Side-chain replacements in an antibody Fv directed at a DUF433 domain-containing protein

The target was a DUF433 domain-containing protein, or possibly one domain of it, with this sequence: MNKPETERMEGETYEYYSLGRYIVRAKGVCGGRPTFKHTRIEVNGTLDRLDAGEDIDDIVRGYKGLVRKEAILEAMELAKTSSVLNVA

The starting binder was an antibody Fv: VH: QVQLVQSGAEVKKPGASVKLSCKASGYVLPGFLLHWVRQAPGQSLEWLGWILPYNGNTQYSQKFQDRVTITRDTSARTSYMELSSLRSGDTAVYFCAREDLVDGESGLHYWGKGTLVTVSS VL: DIQMTQSPDSLAVSLGERATINCKSSQSLSSSSGNKNYLAWYQQKPGQPPKVLIYWASTRASGVPDRFSASGSGTDFTLTISSLQAADVAVYYCHQDYNQRATFGQGTKVEIK

Folding the sequences together gives this model.
Amino acid sequence: MNKPETERMEGETYEYYSLGRYIVRAKGVCGGRPTFKHTRIEVNGTLDRLDAGEDIDDIVRGYKGLVRKEAILEAMELAKTSSVLNVA
Amino acid sequence: QVQLVQSGAEVKKPGASVKLSCKASGYVLPGFLLHWVRQAPGQSLEWLGWILPYNGNTQYSQKFQDRVTITRDTSARTSYMELSSLRSGDTAVYFCAREDLVDGESGLHYWGKGTLVTVSS
Amino acid sequence: DIQMTQSPDSLAVSLGERATINCKSSQSLSSSSGNKNYLAWYQQKPGQPPKVLIYWASTRASGVPDRFSASGSGTDFTLTISSLQAADVAVYYCHQDYNQRATFGQGTKVEIK
């Protein structure tokens, strides 16, 4: 995505670039690093937990439903097939 | 700065219901939980439940699940907690508290001042 | 729900001395990887809401003095105040959020001896 998208979030503007259906780089959020959309949860932090052996269902449970399992599965696929999650 | 503003004190009779509000002020992304916690005079803290205002998901204490309902308004800035079938043992200060779902942090870092509910004949 | 039991119910400690509070859970609070324990400690002074001191069993919240420390894993957890000050007179609660339903311990009152 070359064009930023915007949404209204509790009276504020949420400006972001989509990296997938569930994953964005958002202005003013985590330094613009990839996050799950509408969250302050960095995608690469979640991927590191998976690499350390944490169970995906436990991760989803700990996020209290804020991050769907499908979002984590998308993150895994993007990390495997592209460089869009790379930190500059 | 994030603040949680709670509704004023209530006096109720046994058998009635009470609905308390908690409004989050200040800018915040939707990734937070609002918890409701009560404390009877001189007693321990009791957790009642949480809501994720982003999608309306709730979880309730097993002890209170039949009498407590936690909701939010359409702006997701205000949460409501309703306790039904009140009895004298429900006399307590009712707090709301916010937990941000972020990397590197956990716990209830923001608390309202609490709302006193008095249940008396 | 997970039961949380604190000991002692109250303690009196001289100024400058160590205060130790224990908390036991009815089941393990460890994550599947074992990297985190979902245990927090709260301080509550009279007429005030609680304040978080420690989360994930041992991580000190921002602005909490170094004299507060905590340890433990699984089912057994400890809060330590290394050198008690007058401002530390309060009730202390452990709290678990391991699953979807949180619970508090019954509290431990700390007083100056």

Every structure and binding outcome here came from computation rather than experiment. Numbering is sequential along each chain, not by an antibody scheme. H: and L: mark the binder's heavy and light chains, and target residues have no prefix.

The site included a stretch from M9 to Y14, a loop from H38 to E42, helical residues such as R49, D58 and Y63, and a loop from K64 to L66. Each variant was built on the current lead, initially the starting Fv, and compared with it.

The first variant was H:L101W/L:S33K. In CDR-H3, H:L101 had rested against L66, while L:S33 in CDR-L1 had contacted E54. The pair ranked lower and was dropped. The tryptophan reached I41, Y63 and L66, but the lysine only grazed G53 and D55. Although salt bridges to E12 and K64 appeared elsewhere, the one between H:D100 and R40 was lost. The bulky ring may have displaced CDR-H3, but neither replacement was tested alone.

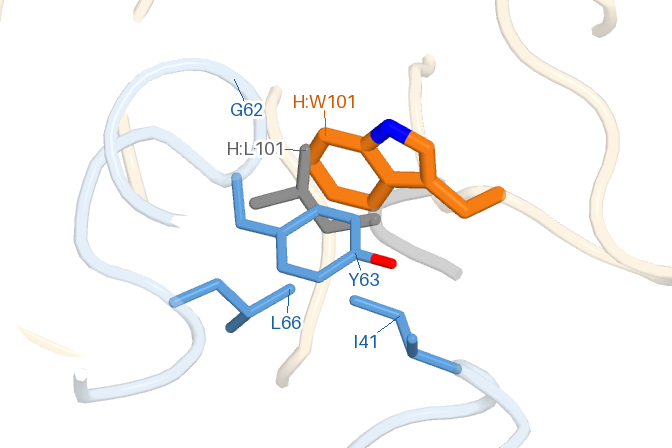
H:L101W beside I41, Y63 and L66, with the old binder laid onto the new pose and, as in all close-ups, the old side chain gray, the new one orange and target residues blue. Here and below, any dashes link polar atoms that lie close in one sampled model; the discussion ignores those that don't recur across predictions.

H:D103S changed a CDR-H3 aspartate that hydrogen-bonded to the backbone of E42 while lying near that residue's negative charge. This variant was expected to be a far weaker binder. It could not be placed reliably on the target, so new contacts could not be assessed. The aspartate's contribution apparently outweighed any repulsion from E42.

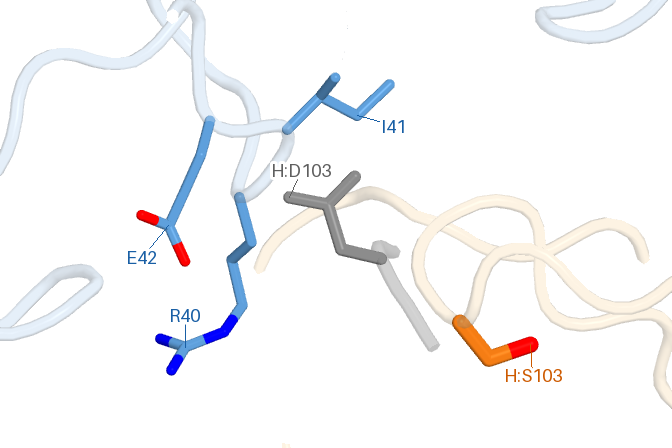
H:D103S with R40, I41 and E42.

H:D103E lengthened the same aspartate, the partner of the E42 backbone, while keeping its charge. The ranking was essentially unchanged, and the lead was retained. Glutamate lay against I41 and G45, hydrogen-bonded to T46 and Y63, and formed a salt bridge with R49. These contacts may simply have compensated for the lost bond to E42.

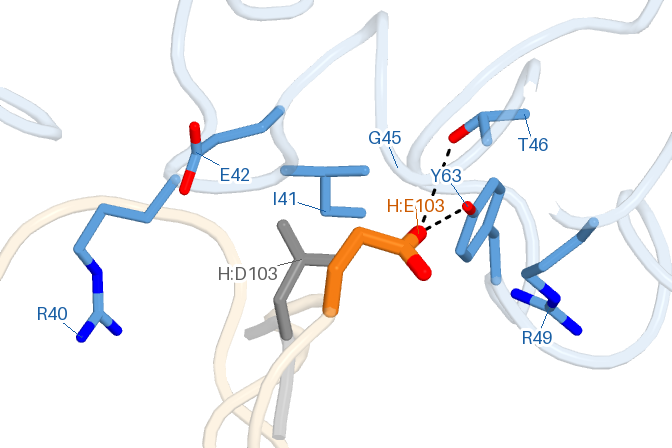
H:D103E with E42, T46, R49 and Y63.

In CDR-L1, L:Y38L replaced a tyrosine that only brushed R49 and E54. It ranked about level with the current lead and was not adopted. Leucine made no persistent target contact, suggesting that the tyrosine had contributed little in this pose.

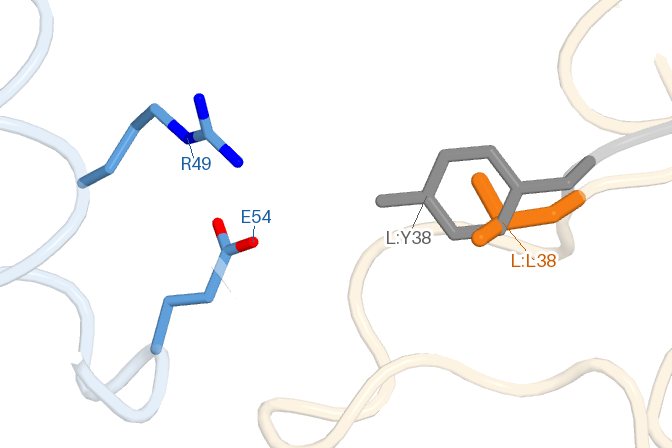
L:Y38L with R49 and E54.

H:F32P altered a CDR-H1 phenylalanine that had no consistent contact with the target. The replacement was predicted to destabilize the complex greatly. Proline also stayed clear of the target. H:P30 gained contacts with V29 and R40, but H:L29 left Y14 and R40, and H:D100 no longer lay against R40. Proline restricts the backbone and lacks an amide hydrogen, so it probably reshaped a loop that the phenylalanine had supported.

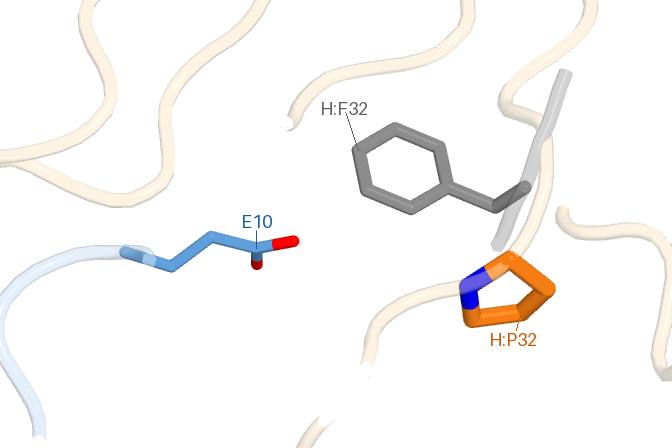
H:F32P with E10.

H:Y54L exchanged a CDR-H2 tyrosine that lay against H38 and L66. This variant ranked higher and became the current lead. Leucine contacted M9 and H38. In neighbouring CDR-H1, H:L29 left Y14, but H:F32 reached E10 and H:P30 settled against R40 with a backbone hydrogen bond. The smaller side chain may have let CDR-H1 seat more closely.

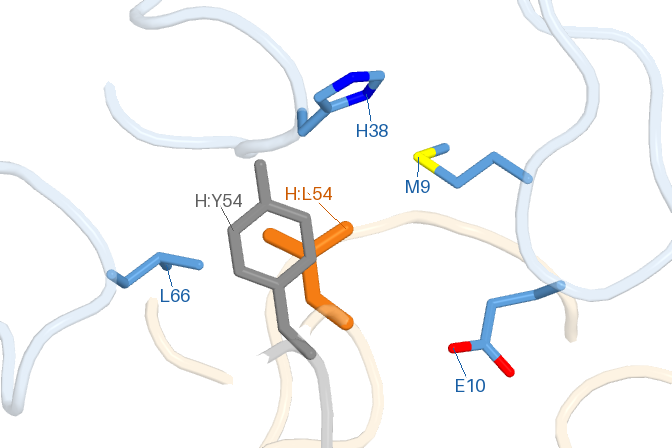
H:Y54L with M9, H38 and L66.

H:P53V/H:D103N paired a replacement of the CDR-H2 proline, which skimmed E10, with one of the aspartate, which now contacted I41 as well as the E42 backbone. Together they were predicted to impair binding. Valine had no lasting target contact. Asparagine kept the E42 bond and hydrogen-bonded to T46, R49 and Y63, while H:P30 lost its H38 contact and its bond to R40. Either an altered CDR-H2 shape or the missing charge could have been responsible.

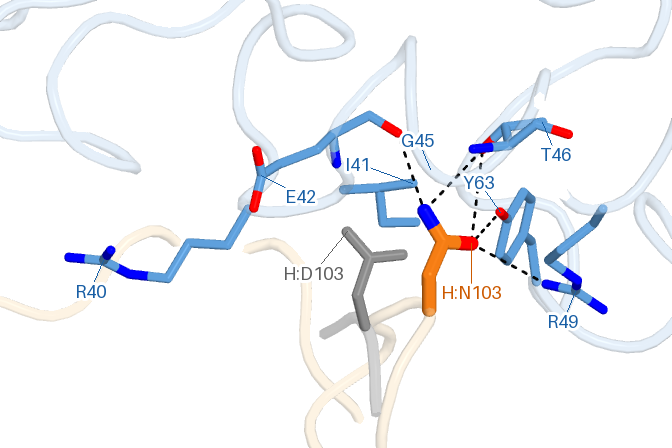
H:D103N with E42, T46, R49 and Y63.

H:L54N/L:S32E replaced the leucine beside M9 and H38 and a CDR-L1 serine that hydrogen-bonded to D58. No appreciable change in rank followed, and the lead stood. Asparagine kept the M9 contact and bonded to the H38 backbone, whereas glutamate made only marginal contact with the like-charged D58. Modest size may have mattered more than hydrophobicity at H:54, although opposing effects could have cancelled.

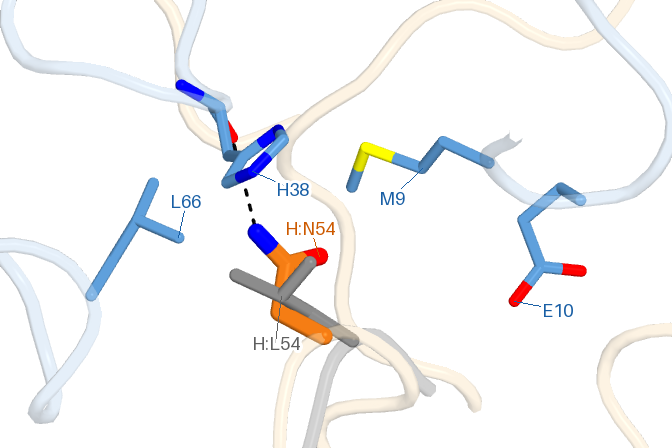
H:L54N with M9 and H38.

H:L29G/H:L52N removed leucines from CDR-H1 and CDR-H2 that had leaned on R40 and L66, respectively. The combination was predicted to stabilize the complex and was carried forward as the current lead. Each new residue kept only faint contact with the old partner. However, H:G31 formed a backbone-to-backbone hydrogen bond with H38, H:P30 gained V29, and H:L33 reached L66. Reduced bulk and the flexibility of glycine plausibly allowed a closer fit of CDR-H1, though the credit could not be divided between the replacements.

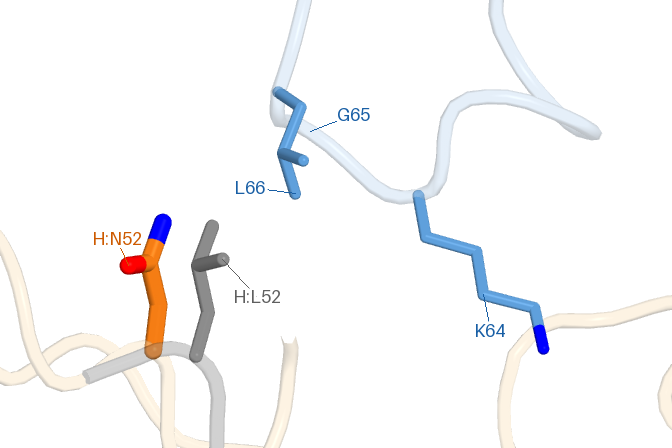
H:L52N with K64, G65 and L66.

H:E99D shortened a CDR-H3 glutamate that, in this lead, lay against K64 and formed a salt bridge with it. The variant ranked far worse. Aspartate scarcely reached K64, and new CDR-H1 contacts with E12 and Y14 did not make up the difference. Since the charge was conserved, the position probably depended on side-chain length.

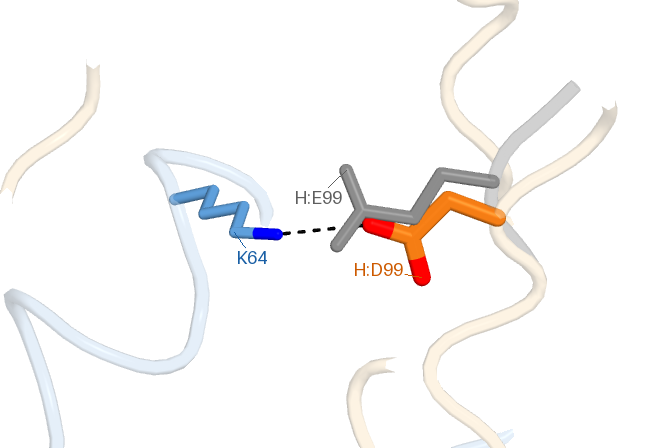
H:E99D with K64.

In H:V28F/H:D103G, the replaced residues were a CDR-H1 valine at the fringe of R40 and the aspartate bonded to the E42 backbone. A much weaker binder was expected from this pair. H:F28 made a backbone hydrogen bond to R40, but glycine only glanced against R40, and H:L101 lost Y63 and K64. As with serine, removal of the carboxylate may have loosened CDR-H3, although a cost from the phenylalanine could not be excluded.

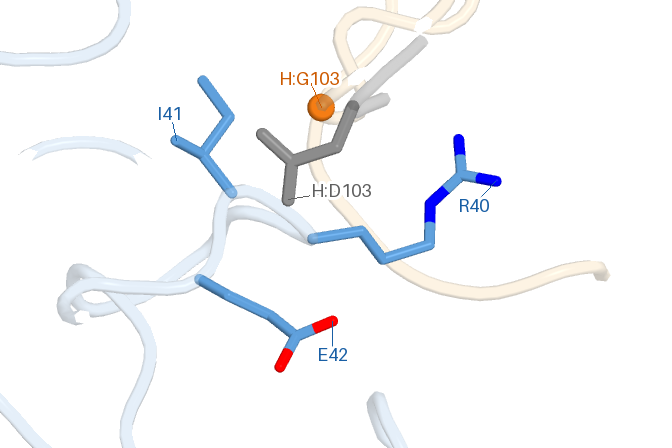
H:D103G with R40, I41 and E42.

H:P53F acted solely on the proline that skimmed E10. It ranked lower than the current lead. Phenylalanine found no stable partner, and the pose shifted: H:W50 and H:N52 engaged K64, H:Y27 moved from E12 to R40, and H:P30 lost V29 and T39. The proline's role was therefore likely structural, holding CDR-H2 in a shape compatible with the CDR-H1 contacts.

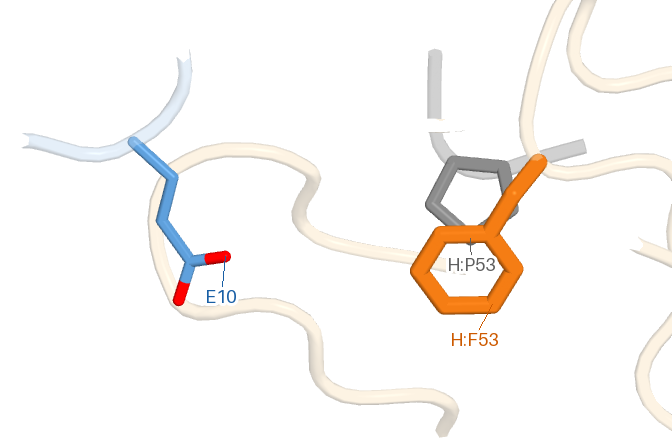
H:P53F with E10.

H:P30Y replaced the CDR-H1 proline that nestled against V29, H38, T39 and R40 and made a backbone hydrogen bond to R40. Binding was predicted to be severely impaired. Tyrosine kept touching H38, T39 and R40 and reached M9 and Y14, but lost V29 and the hydrogen bond. H:F32 and H:R77 also drew back from E10, and H:L33 from L66. The large ring probably wedged the loop away from its previous seat.

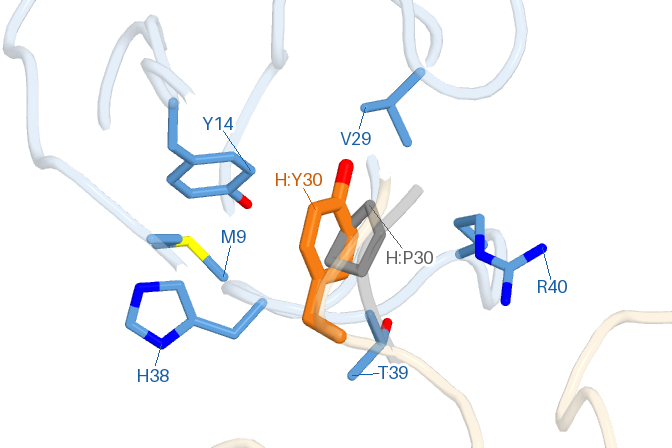
H:P30Y with M9, Y14, V29, H38, T39 and R40.

H:G31Y added a side chain to the adjacent glycine, whose backbone hydrogen-bonded to H38 and R40. This variant ranked far lower. No dependable pose emerged, leaving the cause uncertain. A backbone this close to the target may have had no room for an aromatic ring, or may have needed a conformation favored by glycine.

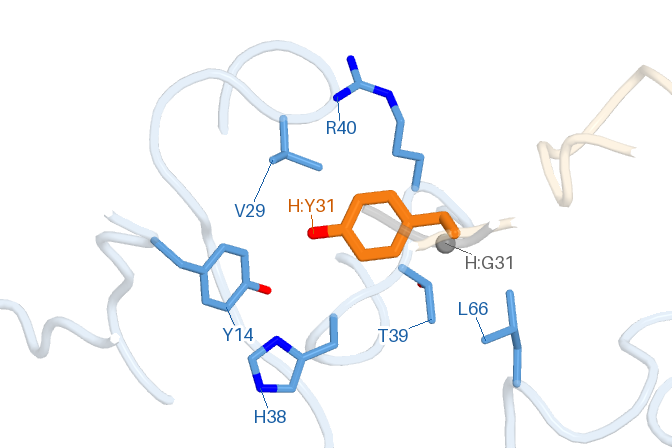
H:G31Y with H38, T39 and R40.

H:Y27D/H:P53E placed acids where a CDR-H1 tyrosine had covered E10 and E12 and where the proline had skimmed E10. The pair was predicted to destabilize the complex and was set aside. H:D27 made only slight contact with R40, and H:E53 had no steady partner. CDR-H2 gained contacts with K64 and L66, while H:P30 lost V29 and R40. Repulsion from the target's glutamates and loss of the proline were both plausible causes.

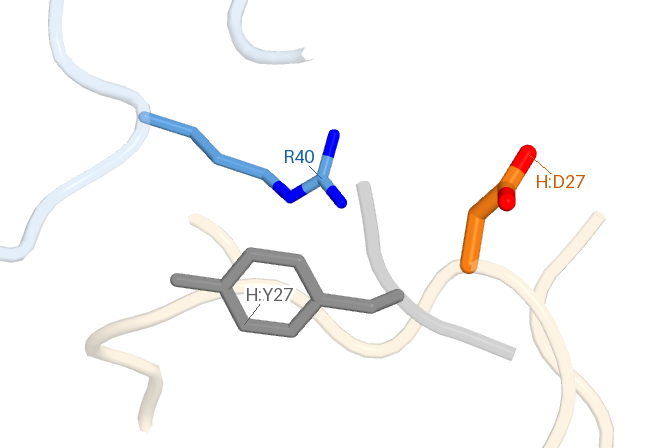
H:Y27D with R40, with the old binder laid onto the new pose.

The best design overall carried H:L29G/H:L52N/H:Y54L. It ranked far better than the start, and its interface was predicted with confidence. Its sequence was: VH: QVQLVQSGAEVKKPGASVKLSCKASGYVGPGFLLHWVRQAPGQSLEWLGWINPLNGNTQYSQKFQDRVTITRDTSARTSYMELSSLRSGDTAVYFCAREDLVDGESGLHYWGKGTLVTVSS VL: DIQMTQSPDSLAVSLGERATINCKSSQSLSSSSGNKNYLAWYQQKPGQPPKVLIYWASTRASGVPDRFSASGSGTDFTLTISSLQAADVAVYYCHQDYNQRATFGQGTKVEIK

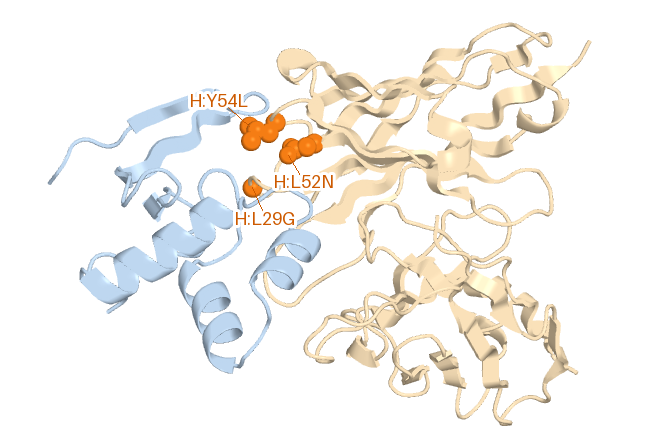
The final complex, with the target pale blue, the binder pale orange and side chains that differ from the start as orange spheres.

The predictions favored a compact CDR-H1 fitted against the target loop from H38 to R40, with H:P30 and H:G31 supplying backbone hydrogen bonds. Smaller residues at H:54 and, jointly, H:29 and H:52 suited that fit. H:F32 and H:P53 appeared to maintain loop shape, while H:Y27 and framework H:R77 met E10 and E12.

In CDR-H3, the models favored a glutamate at H:99 long enough to reach K64, and either acid at H:103. The final interface also paired H:D100 with R40 and set the nonpolar H:L101 against Y63, K64 and L66. The light chain met D58, R61 and K64 largely through polar residues, and tolerated L:Y38L. The changes to avoid, by these predictions, were aromatic bulk at H:30 or H:31, proline at H:32, loss of H:P53, shortening of H:E99 and an uncharged residue at H:103.